A nanobody against thioredoxin

The target was thioredoxin from Myxococcota: MASELVKTVTDQTFDAEVLKSDVPVLLDFTATWCGPCKALSPIVDKIAKGYAGRLKVAKLDIDDSPQTPASLQIRGVPTVILFKGGREVGRSVGLAPESKLVAMFEAHLG

The starting nanobody, numbered sequentially rather than by an antibody convention, was: EVQLVESGGGLVQAGGSLRLSCVASGITFDIGSMAWYRQPPGNERDWVATISPRRTKYADSVKGRFTVSRDNAKNTLYLQMNSLEPEDTATYYCWDPRLGIWGQGTLVTVSS

Predicted structure:
């Protein structure tokens, strides 16, 4: 259920789904083999539920979609980037608690 | 301490071949993915190829000419580059997203 609120973004859809979004986008850069990414997933799912309609939450698999991580100079996974108005406005590297992620994006919801 | 060290770069004539190596120390390769990127002079870093547990993928500009592989017993990632063109001139980096680290890079220069 929660994973249905987290959209999958690819190299082909990044511009339309992230840069051209009408609401801020919290984009989770992840990989299937990444243990810390699996630990982050329930936190991201909870944020997606709690902020539906005000924040788009999406994920991008770096193995399936390698160009976007390169253009954004992603150093590793997990990395969470906040986009608003077609540009990056915040970045959190590594496994982070919900409160840190909320602090990053909450000021941008309006 | 963990390091990625690229080697195998150099000057080569157009149409030639090179094999790049990236040796990891302090880690075991066999779980995650690794990738090759390149940075042409004066340009941004571009993705070249990825090897993951499930597949390999290549940028369109190198597909059919470059092959990525790895030897987990030797903790070594390879990039075989054939039919090299002047446009392939760049510093080549290996990347390990588990560690958030890049290698120091190895320069490939392809002369016409």
């Amino acid at each position: 259920m929660a994973s249905e609120l987290v959209k999958t973004v690819t190299d082909q859809t990044f511009d339309a789904e992230v840069l051209k979004s009408d609401v801020p986008v919290l984009l989770d850069f992840t990989a299937t083999w990444c243990g810390p990414c699996k630990a982050l997933s329930p936190i991201v799912d909870k944020i997606a539920k709690g902020y539906a309609g005000r924040l788009k939450v999406a994920k991008l698999d770096i193995d399936d979609s390698p160009q976007t991580p390169a253009s954004l100079q992603i150093r590793g996974v997990p990395t969470v980037i906040l986009f608003k108005g077609g540009r990056e406005v915040g970045r959190s590297v590594g496994l982070a608690p919900e409160s840190k992620l909320v602090a990053m994006f909450e000021a941008h919801l309006g | 301490e963990v390091q990625l060290v690229e080697s195998g770069g150099g000057l080569v004539q157009a149409g030639g071949s090179l094999r790049l190596s990236c040796v990891a120390s302090g880690i075991t390769f066999d779980i995650g993915s690794m990738a090759w990127y390149r940075q042409p002079p004066g340009n941004e870093r571009d993705w070249v190829a990825t090897i993951s547990p499930r597949r390999t993928k290549y940028a369109d500009s190198v597909k059919g000419r470059f092959t990525v592989s790895r030897d987990n017993a030797k903790n070594t990632l390879y990039l075989q580059m054939n039919s090299l063109e002047p446009e392939d001139t760049a510093t080549y980096y290996c990347w390990d997203p588990r560690l958030g680290i890049w290698g120091q890079g190895t320069l490939v220069t392809v002369s016409s």

Every structure and binding change described here was computed from predicted interfaces, not measured.

1. The first design changed the binder's glycine 32, which grazed the target's Trp33 from CDR1, to leucine. It was a poorer predicted binder than the start. No reliable pose emerged, so the contacts could not explain why.

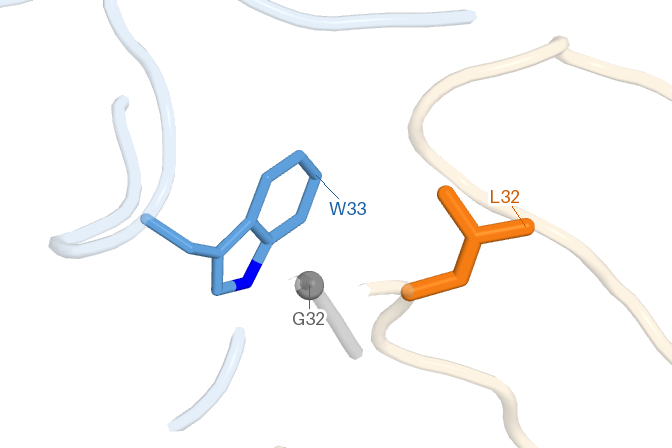
Glycine 32 to leucine near the target's Trp33, with the old side chain gray, the new one orange and target residues blue. Only one of the repeated predictions is pictured each time, with dashes for its possible hydrogen bonds; a bond that most other predictions lack is treated as absent in the text.

2. Next, CDR2 threonine 50 went to phenylalanine, CDR3 tryptophan 95 to leucine, and CDR3 glycine 100 to tyrosine. Trp95 had rested against the target's Ile62, Ile74 and Arg75, hydrogen-bonding to the Arg75 backbone; the other two made only glancing contacts. The modelled interaction got weaker, with no convincing pose. Leucine cannot donate tryptophan's side-chain hydrogen bond, though any of the three could have been responsible.

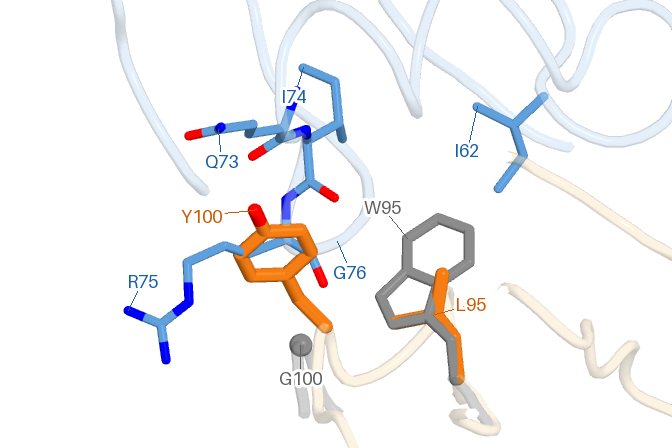
Glycine 100 to tyrosine and tryptophan 95 to leucine on the earlier pose, near the target's Ile62, Ile74, Arg75 and Gly76.

3. In CDR2, serine 52, which brushed the target's Asp63, became asparagine. Predicted binding was reduced, and the placement was uncertain. Perhaps even this modestly larger side chain fitted poorly beside the aspartate.

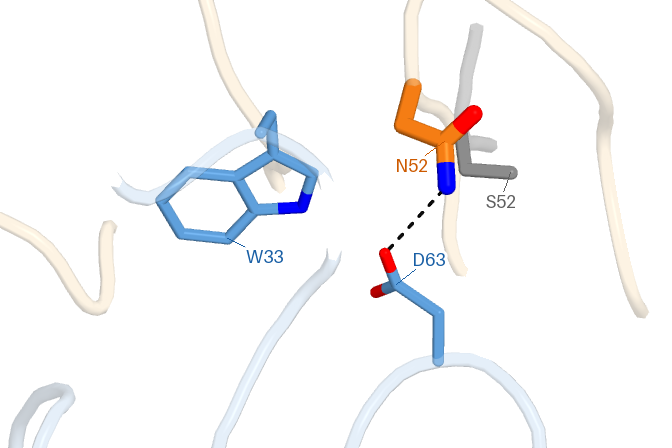
Serine 52 to asparagine, with the target's Trp33 and Asp63.

4. Lysine 57 of CDR2, hydrogen-bonded to the backbone of the target's Asp64, was changed to tyrosine. This was expected to reduce affinity and gave no dependable pose. A flexible, positive side chain probably suited this acidic loop better than a neutral ring.

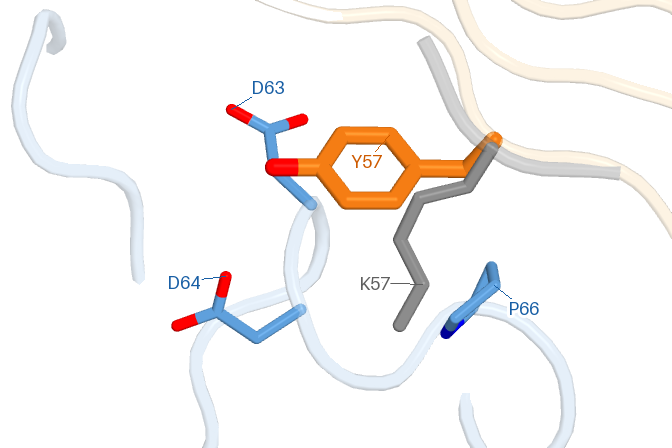
Lysine 57 to tyrosine on the earlier pose, beside the target's Asp63, Asp64 and Pro66.

5. This design combined glycine 32 to serine, serine 33 to glycine and tryptophan 95 to glutamate. The binder's Ser33, in CDR1, had hydrogen-bonded to the target's Trp33 and Asp63, while Gly32 and Trp95 sat as before. The set was predicted to diminish binding, and the complex was unresolved. Losing a hydroxyl or putting charge beside two target isoleucines might each have hurt.

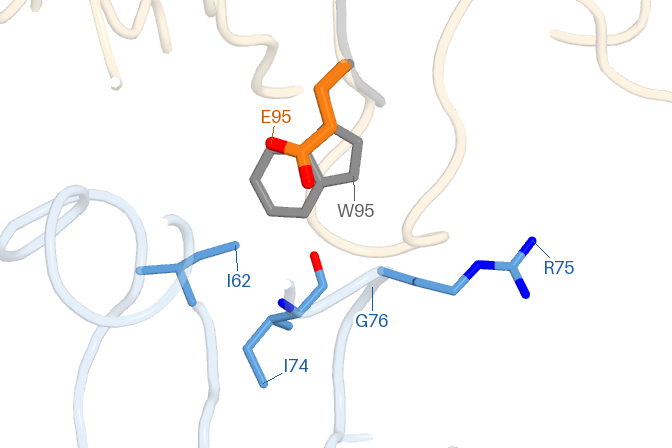
Tryptophan 95 to glutamate on the earlier pose, with the target's Ile62, Ile74, Arg75 and Gly76.

6. Proline 97 in CDR3 went to leucine. The proline had lain against the target's Trp33 and Ile62, with a backbone-to-backbone hydrogen bond to Val77. The result was a poorer predicted binder with no trustworthy pose. Leucine may have given up proline's rigidity without adding enough contact.

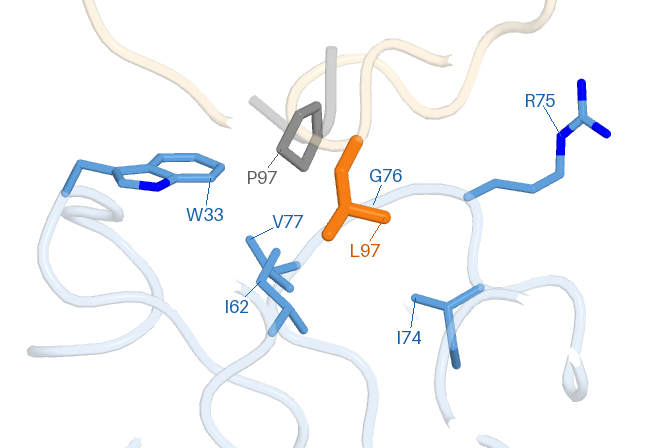
Proline 97 to leucine, near the target's Trp33, Ile62 and Val77.

7. Still on the starting sequence, proline 97, with those same contacts, went to tryptophan. Predicted binding improved, making this the best design so far. Trp97 touched the target's Trp33, Ile62, Pro69, Ile74, Gly76 and Val77, although the backbone hydrogen bond was gone. The binder's Trp95 let go of Ile62, and its Lys57 settled against Asp64. The broad ring probably covered this hydrophobic patch as neither proline nor leucine could.

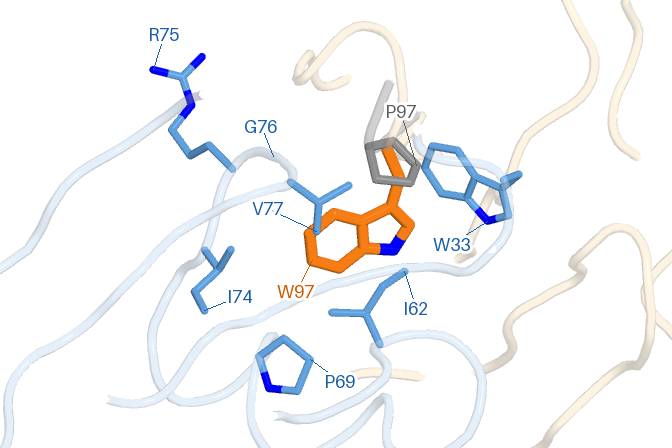
Proline 97 to tryptophan among the target's Trp33, Ile62, Pro69, Ile74, Gly76 and Val77.

8. With Trp97 in place, phenylalanine 29 of CDR1, which had no lasting target contact, became glycine. The modelled interaction got stronger, and the substitution was kept. Gly29 made no steady contact either. The binder's framework Tyr37 gained a hydrogen bond to the target's Pro66 backbone, while its Trp47, Ser52 and Arg98 each lost a contact. The effect was presumably indirect, perhaps through the loop's shape.

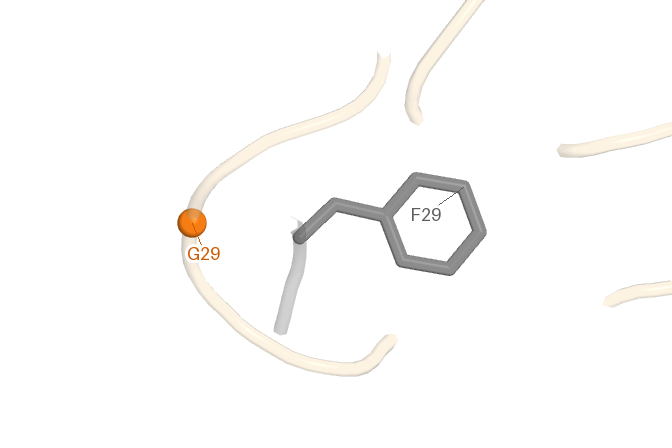
Phenylalanine 29 to glycine, with no target residue close enough to draw.

9. Serine 33 then went to asparagine, lysine 57 to histidine and glycine 100 to proline. All three had made hydrogen bonds: Ser33 to the target's Trp33 and Asp63, Lys57 to its Asp64 backbone, and Gly100, through its own backbone, to Arg75. Predicted binding was greatly reduced, and no pose was credible. Several polar anchors may have been disturbed at once.

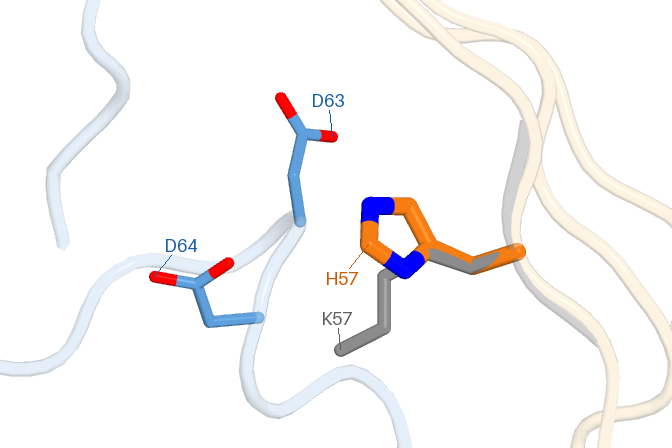
Lysine 57 to histidine on the earlier pose, beside the target's Asp63 and Asp64.

10. CDR2 arginine 54, then without a steady target contact, became lysine, and glycine 100, the partner of the target's Arg75, became glutamate. The pair was expected to reduce affinity relative to design 8. Lys54 formed a salt bridge with the target's Asp64 and Glu100 leaned on its Gly76, but the hydrogen bonds from binder positions 37 and 100 disappeared. A new salt bridge evidently did not guarantee a gain.

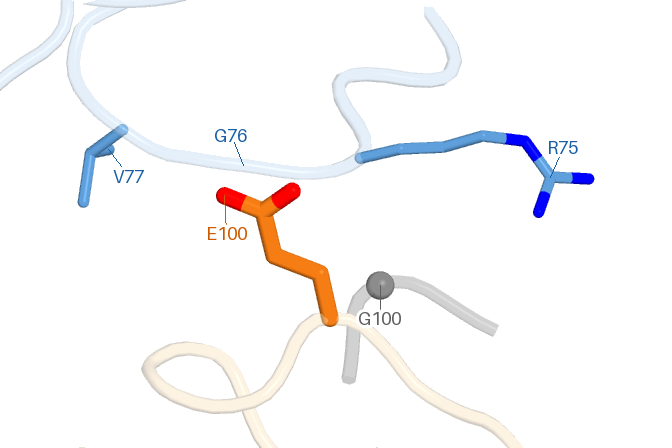
Glycine 100 to glutamate, with the target's Arg75, Gly76 and Val77.

11. Glycine 100 to glutamate was tried again, now with proline 53 to isoleucine and arginine 55 to glycine in CDR2. Pro53 had touched the target's Trp33, and Arg55 had formed a salt bridge with its Asp64. This was a better predicted binder and became the best design so far. Ile53 just reached the target's Thr32, Gly55 had no steady partner, and Glu100 again met Gly76. In the binder's framework, Glu44 hydrogen-bonded to the target's Gln73 and Trp47 gained Gln67 and Ala70, while Ser33 and Tyr37 each lost a hydrogen bond. The nanobody may have seated itself better, but no single substitution could take the credit.

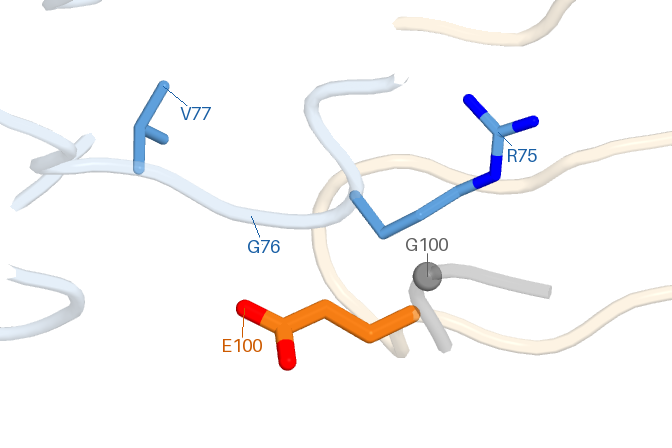
Glycine 100 to glutamate, alongside the target's Arg75, Gly76 and Val77.

12. Serine 33 and serine 52 both went to glycine. Both had contacted the target's Asp63, Ser33 by a hydrogen bond, and Ser33 also touched its Trp33. The modelled interaction got much weaker than in design 11, with no settled pose. Removing both hydroxyls probably left the aspartate poorly supported.

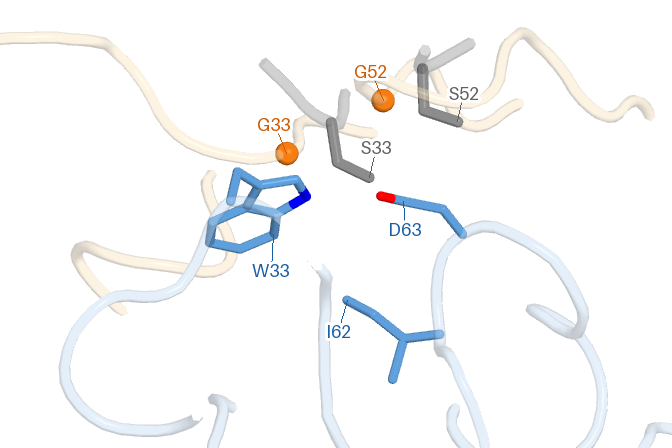
Serines 33 and 52 to glycine, near the target's Trp33, Ile62 and Asp63.

13. Glycine 32, by now without steady target contact, went to isoleucine, and threonine 50, against the target's Pro66, went to serine. The pair was predicted to boost binding, giving a new best design so far. Ile32 nestled against the target's Trp33, and Ser50 retained the Pro66 contact. Added hydrophobic contact was a plausible reason, though neither substitution was tested alone. Leucine had fared differently at position 32, but it had another shape and different neighbours.

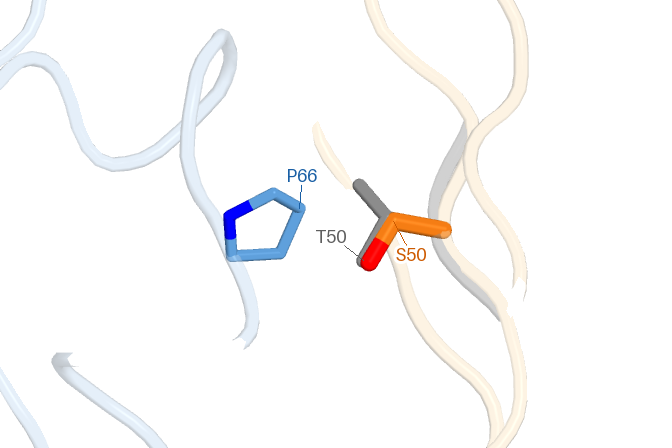
Threonine 50 to serine, next to the target's Pro66.

14. In CDR3, arginine 98, which lay along the target's Trp33, became tryptophan. This was expected to reduce affinity sharply relative to design 13. Trp98 still touched that ring, but the binder's Ser50 lost the target's Pro66. Arginine may have offered an attraction between positive charge and aromatic ring that tryptophan could not replace.

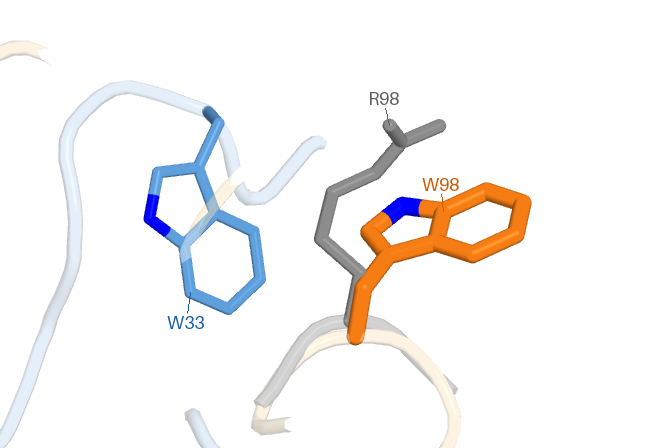
Arginine 98 to tryptophan, beside the target's Trp33.

15. Serine 52, against the target's Asp63, went to lysine, and arginine 54 to glutamine. Arg54 had by now formed a salt bridge with the target's Asp61 and lay against Asp63 and Asp64. The design was a far poorer predicted binder. Lys52 kept Asp63 and bridged to Asp64, but Gln54 had no steady contact and Ser50 again lost Pro66. Moving the positive charge apparently did not replace the arginine's hold on the acidic cluster.

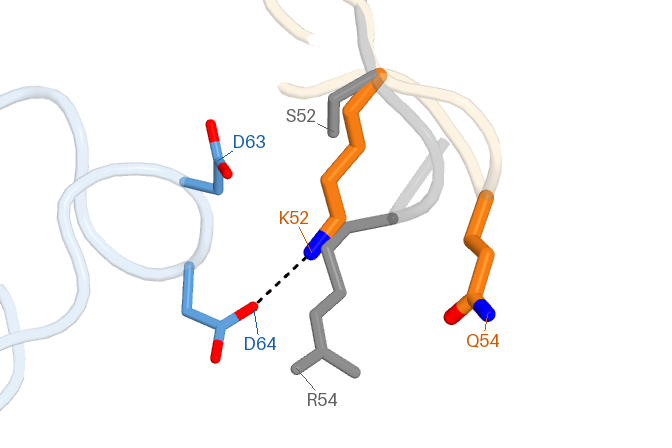
Arginine 54 to glutamine and serine 52 to lysine, with the old binder laid onto the new pose, near the target's Asp63 and Asp64.

16. Serine 50 became lysine, isoleucine 53 valine, and arginine 54 histidine. They had respectively touched the target's Pro66, skimmed its Thr32 and engaged its three aspartates. Predicted binding was strongly reduced, and the nanobody adopted a different pose. Lys50 bridged to the target's Asp61 and Asp63, Val53 brushed Asp64, and His54 touched Pro66 and hydrogen-bonded to the Asp64 backbone. These contacts seemingly came at the expense of a better overall fit.

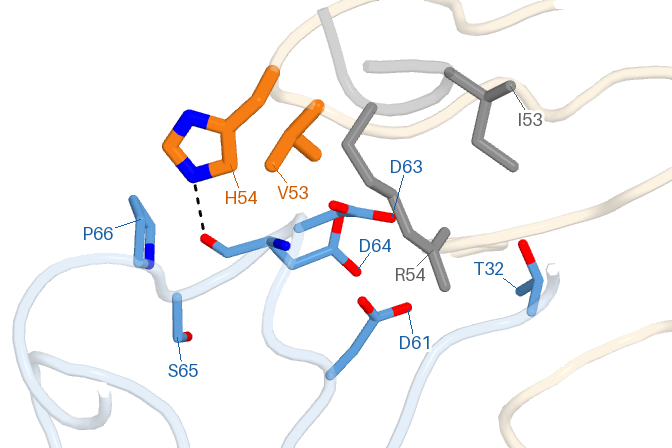
Arginine 54 to histidine and isoleucine 53 to valine, near the target's Thr32, Asp61, Asp63, Asp64 and Pro66.

17. Serine 52, beside the target's Asp63, went to histidine, and tryptophan 97, spanning the hydrophobic patch, went to leucine. Together they were predicted to diminish binding greatly, leaving no reliable pose. Lost ring surface and crowding at Asp63 were both plausible causes.

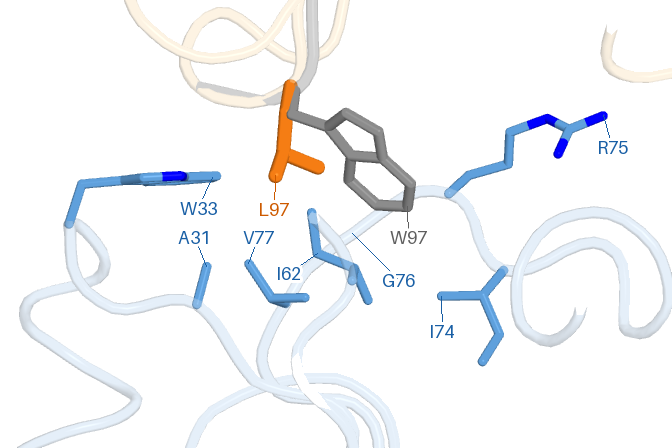
Tryptophan 97 to leucine on the earlier pose, among the target's Trp33, Ile62, Ile74, Gly76 and Val77.

18. Serine 50 went to lysine and serine 52 to alanine, changing the residues that met the target's Pro66 and Asp63. The modelled interaction got far weaker, and its geometry was uncertain. Lysine may have been too long for this spot, and alanine offered the aspartate no hydroxyl.

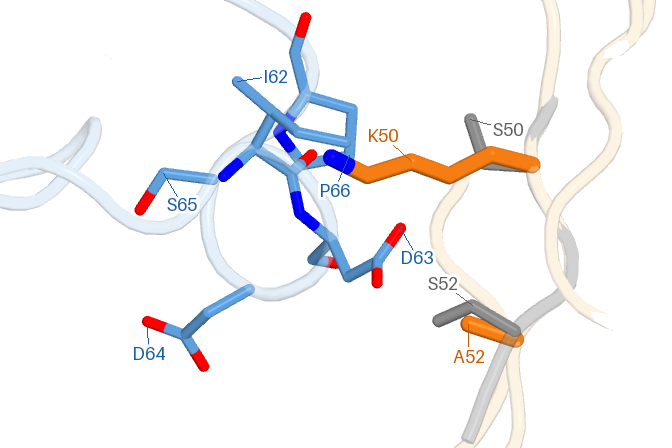
Serine 50 to lysine and serine 52 to alanine on the earlier pose, near the target's Asp63, Asp64 and Pro66.

19. Serine 50 became tyrosine, serine 52 threonine, and arginine 98 glutamine, at the contacts with the target's Pro66, Asp63 and Trp33 respectively. This was a much poorer predicted binder, without a convincing pose. Extra bulk in CDR2 or the lost charge in CDR3 could have been to blame.

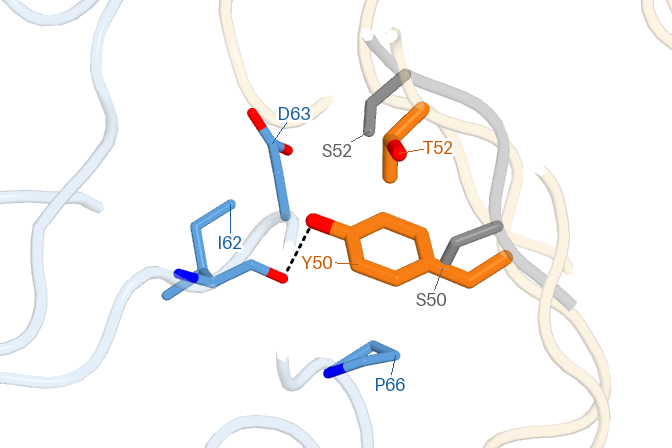
Serine 50 to tyrosine and serine 52 to threonine, with the target's Ile62, Asp63 and Pro66.

The best overall was design 13, a far better predicted binder than the start, with a confidently modelled interface. It carried Gly29, Ile32, Ser50, Ile53, Gly55, Trp97 and Glu100.

Its sequence was: EVQLVESGGGLVQAGGSLRLSCVASGITGDIISMAWYRQPPGNERDWVASISIRGTKYADSVKGRFTVSRDNAKNTLYLQMNSLEPEDTATYYCWDWRLEIWGQGTLVTVSS

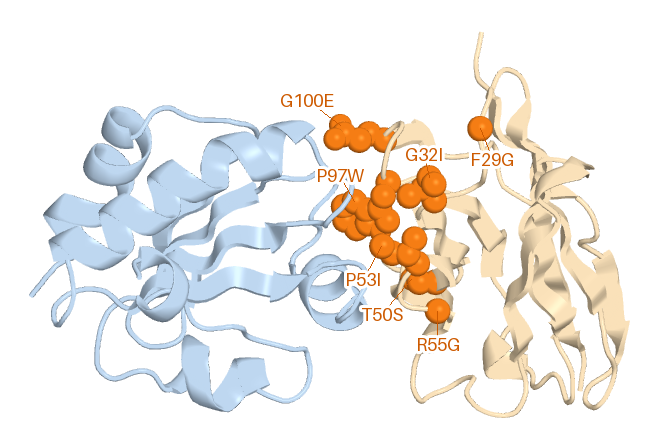
The final complex, with the target pale blue, the binder pale orange and the side chains that differ from the start as orange spheres.

Taken together, the predictions favored tryptophan, and not leucine, at binder position 97, covering the target's Trp33, Ile62, Pro69, Ile74 and Gly76. The binder's Arg98, Ser33 and Ile32 also surrounded the target's Trp33, and its Trp95 and Trp102 lay against Arg75. The framework mattered too, with Tyr37 and Trp47 meeting the target helix at Pro66, Gln67 and Ala70.

At the target's Asp61, Asp63 and Asp64, the predictions favored long, positive side chains at binder positions 54 and 57, and serines at 33 and 52. Position 50 did best when small, beside the target's Pro66. They disfavored bulk at 50, any tested replacement of Ser52, and the loss of Ser33, Arg54, Lys57, Trp95 or Arg98, although much of that evidence came from combined substitutions. Extra salt bridges were not enough when the surrounding fit suffered.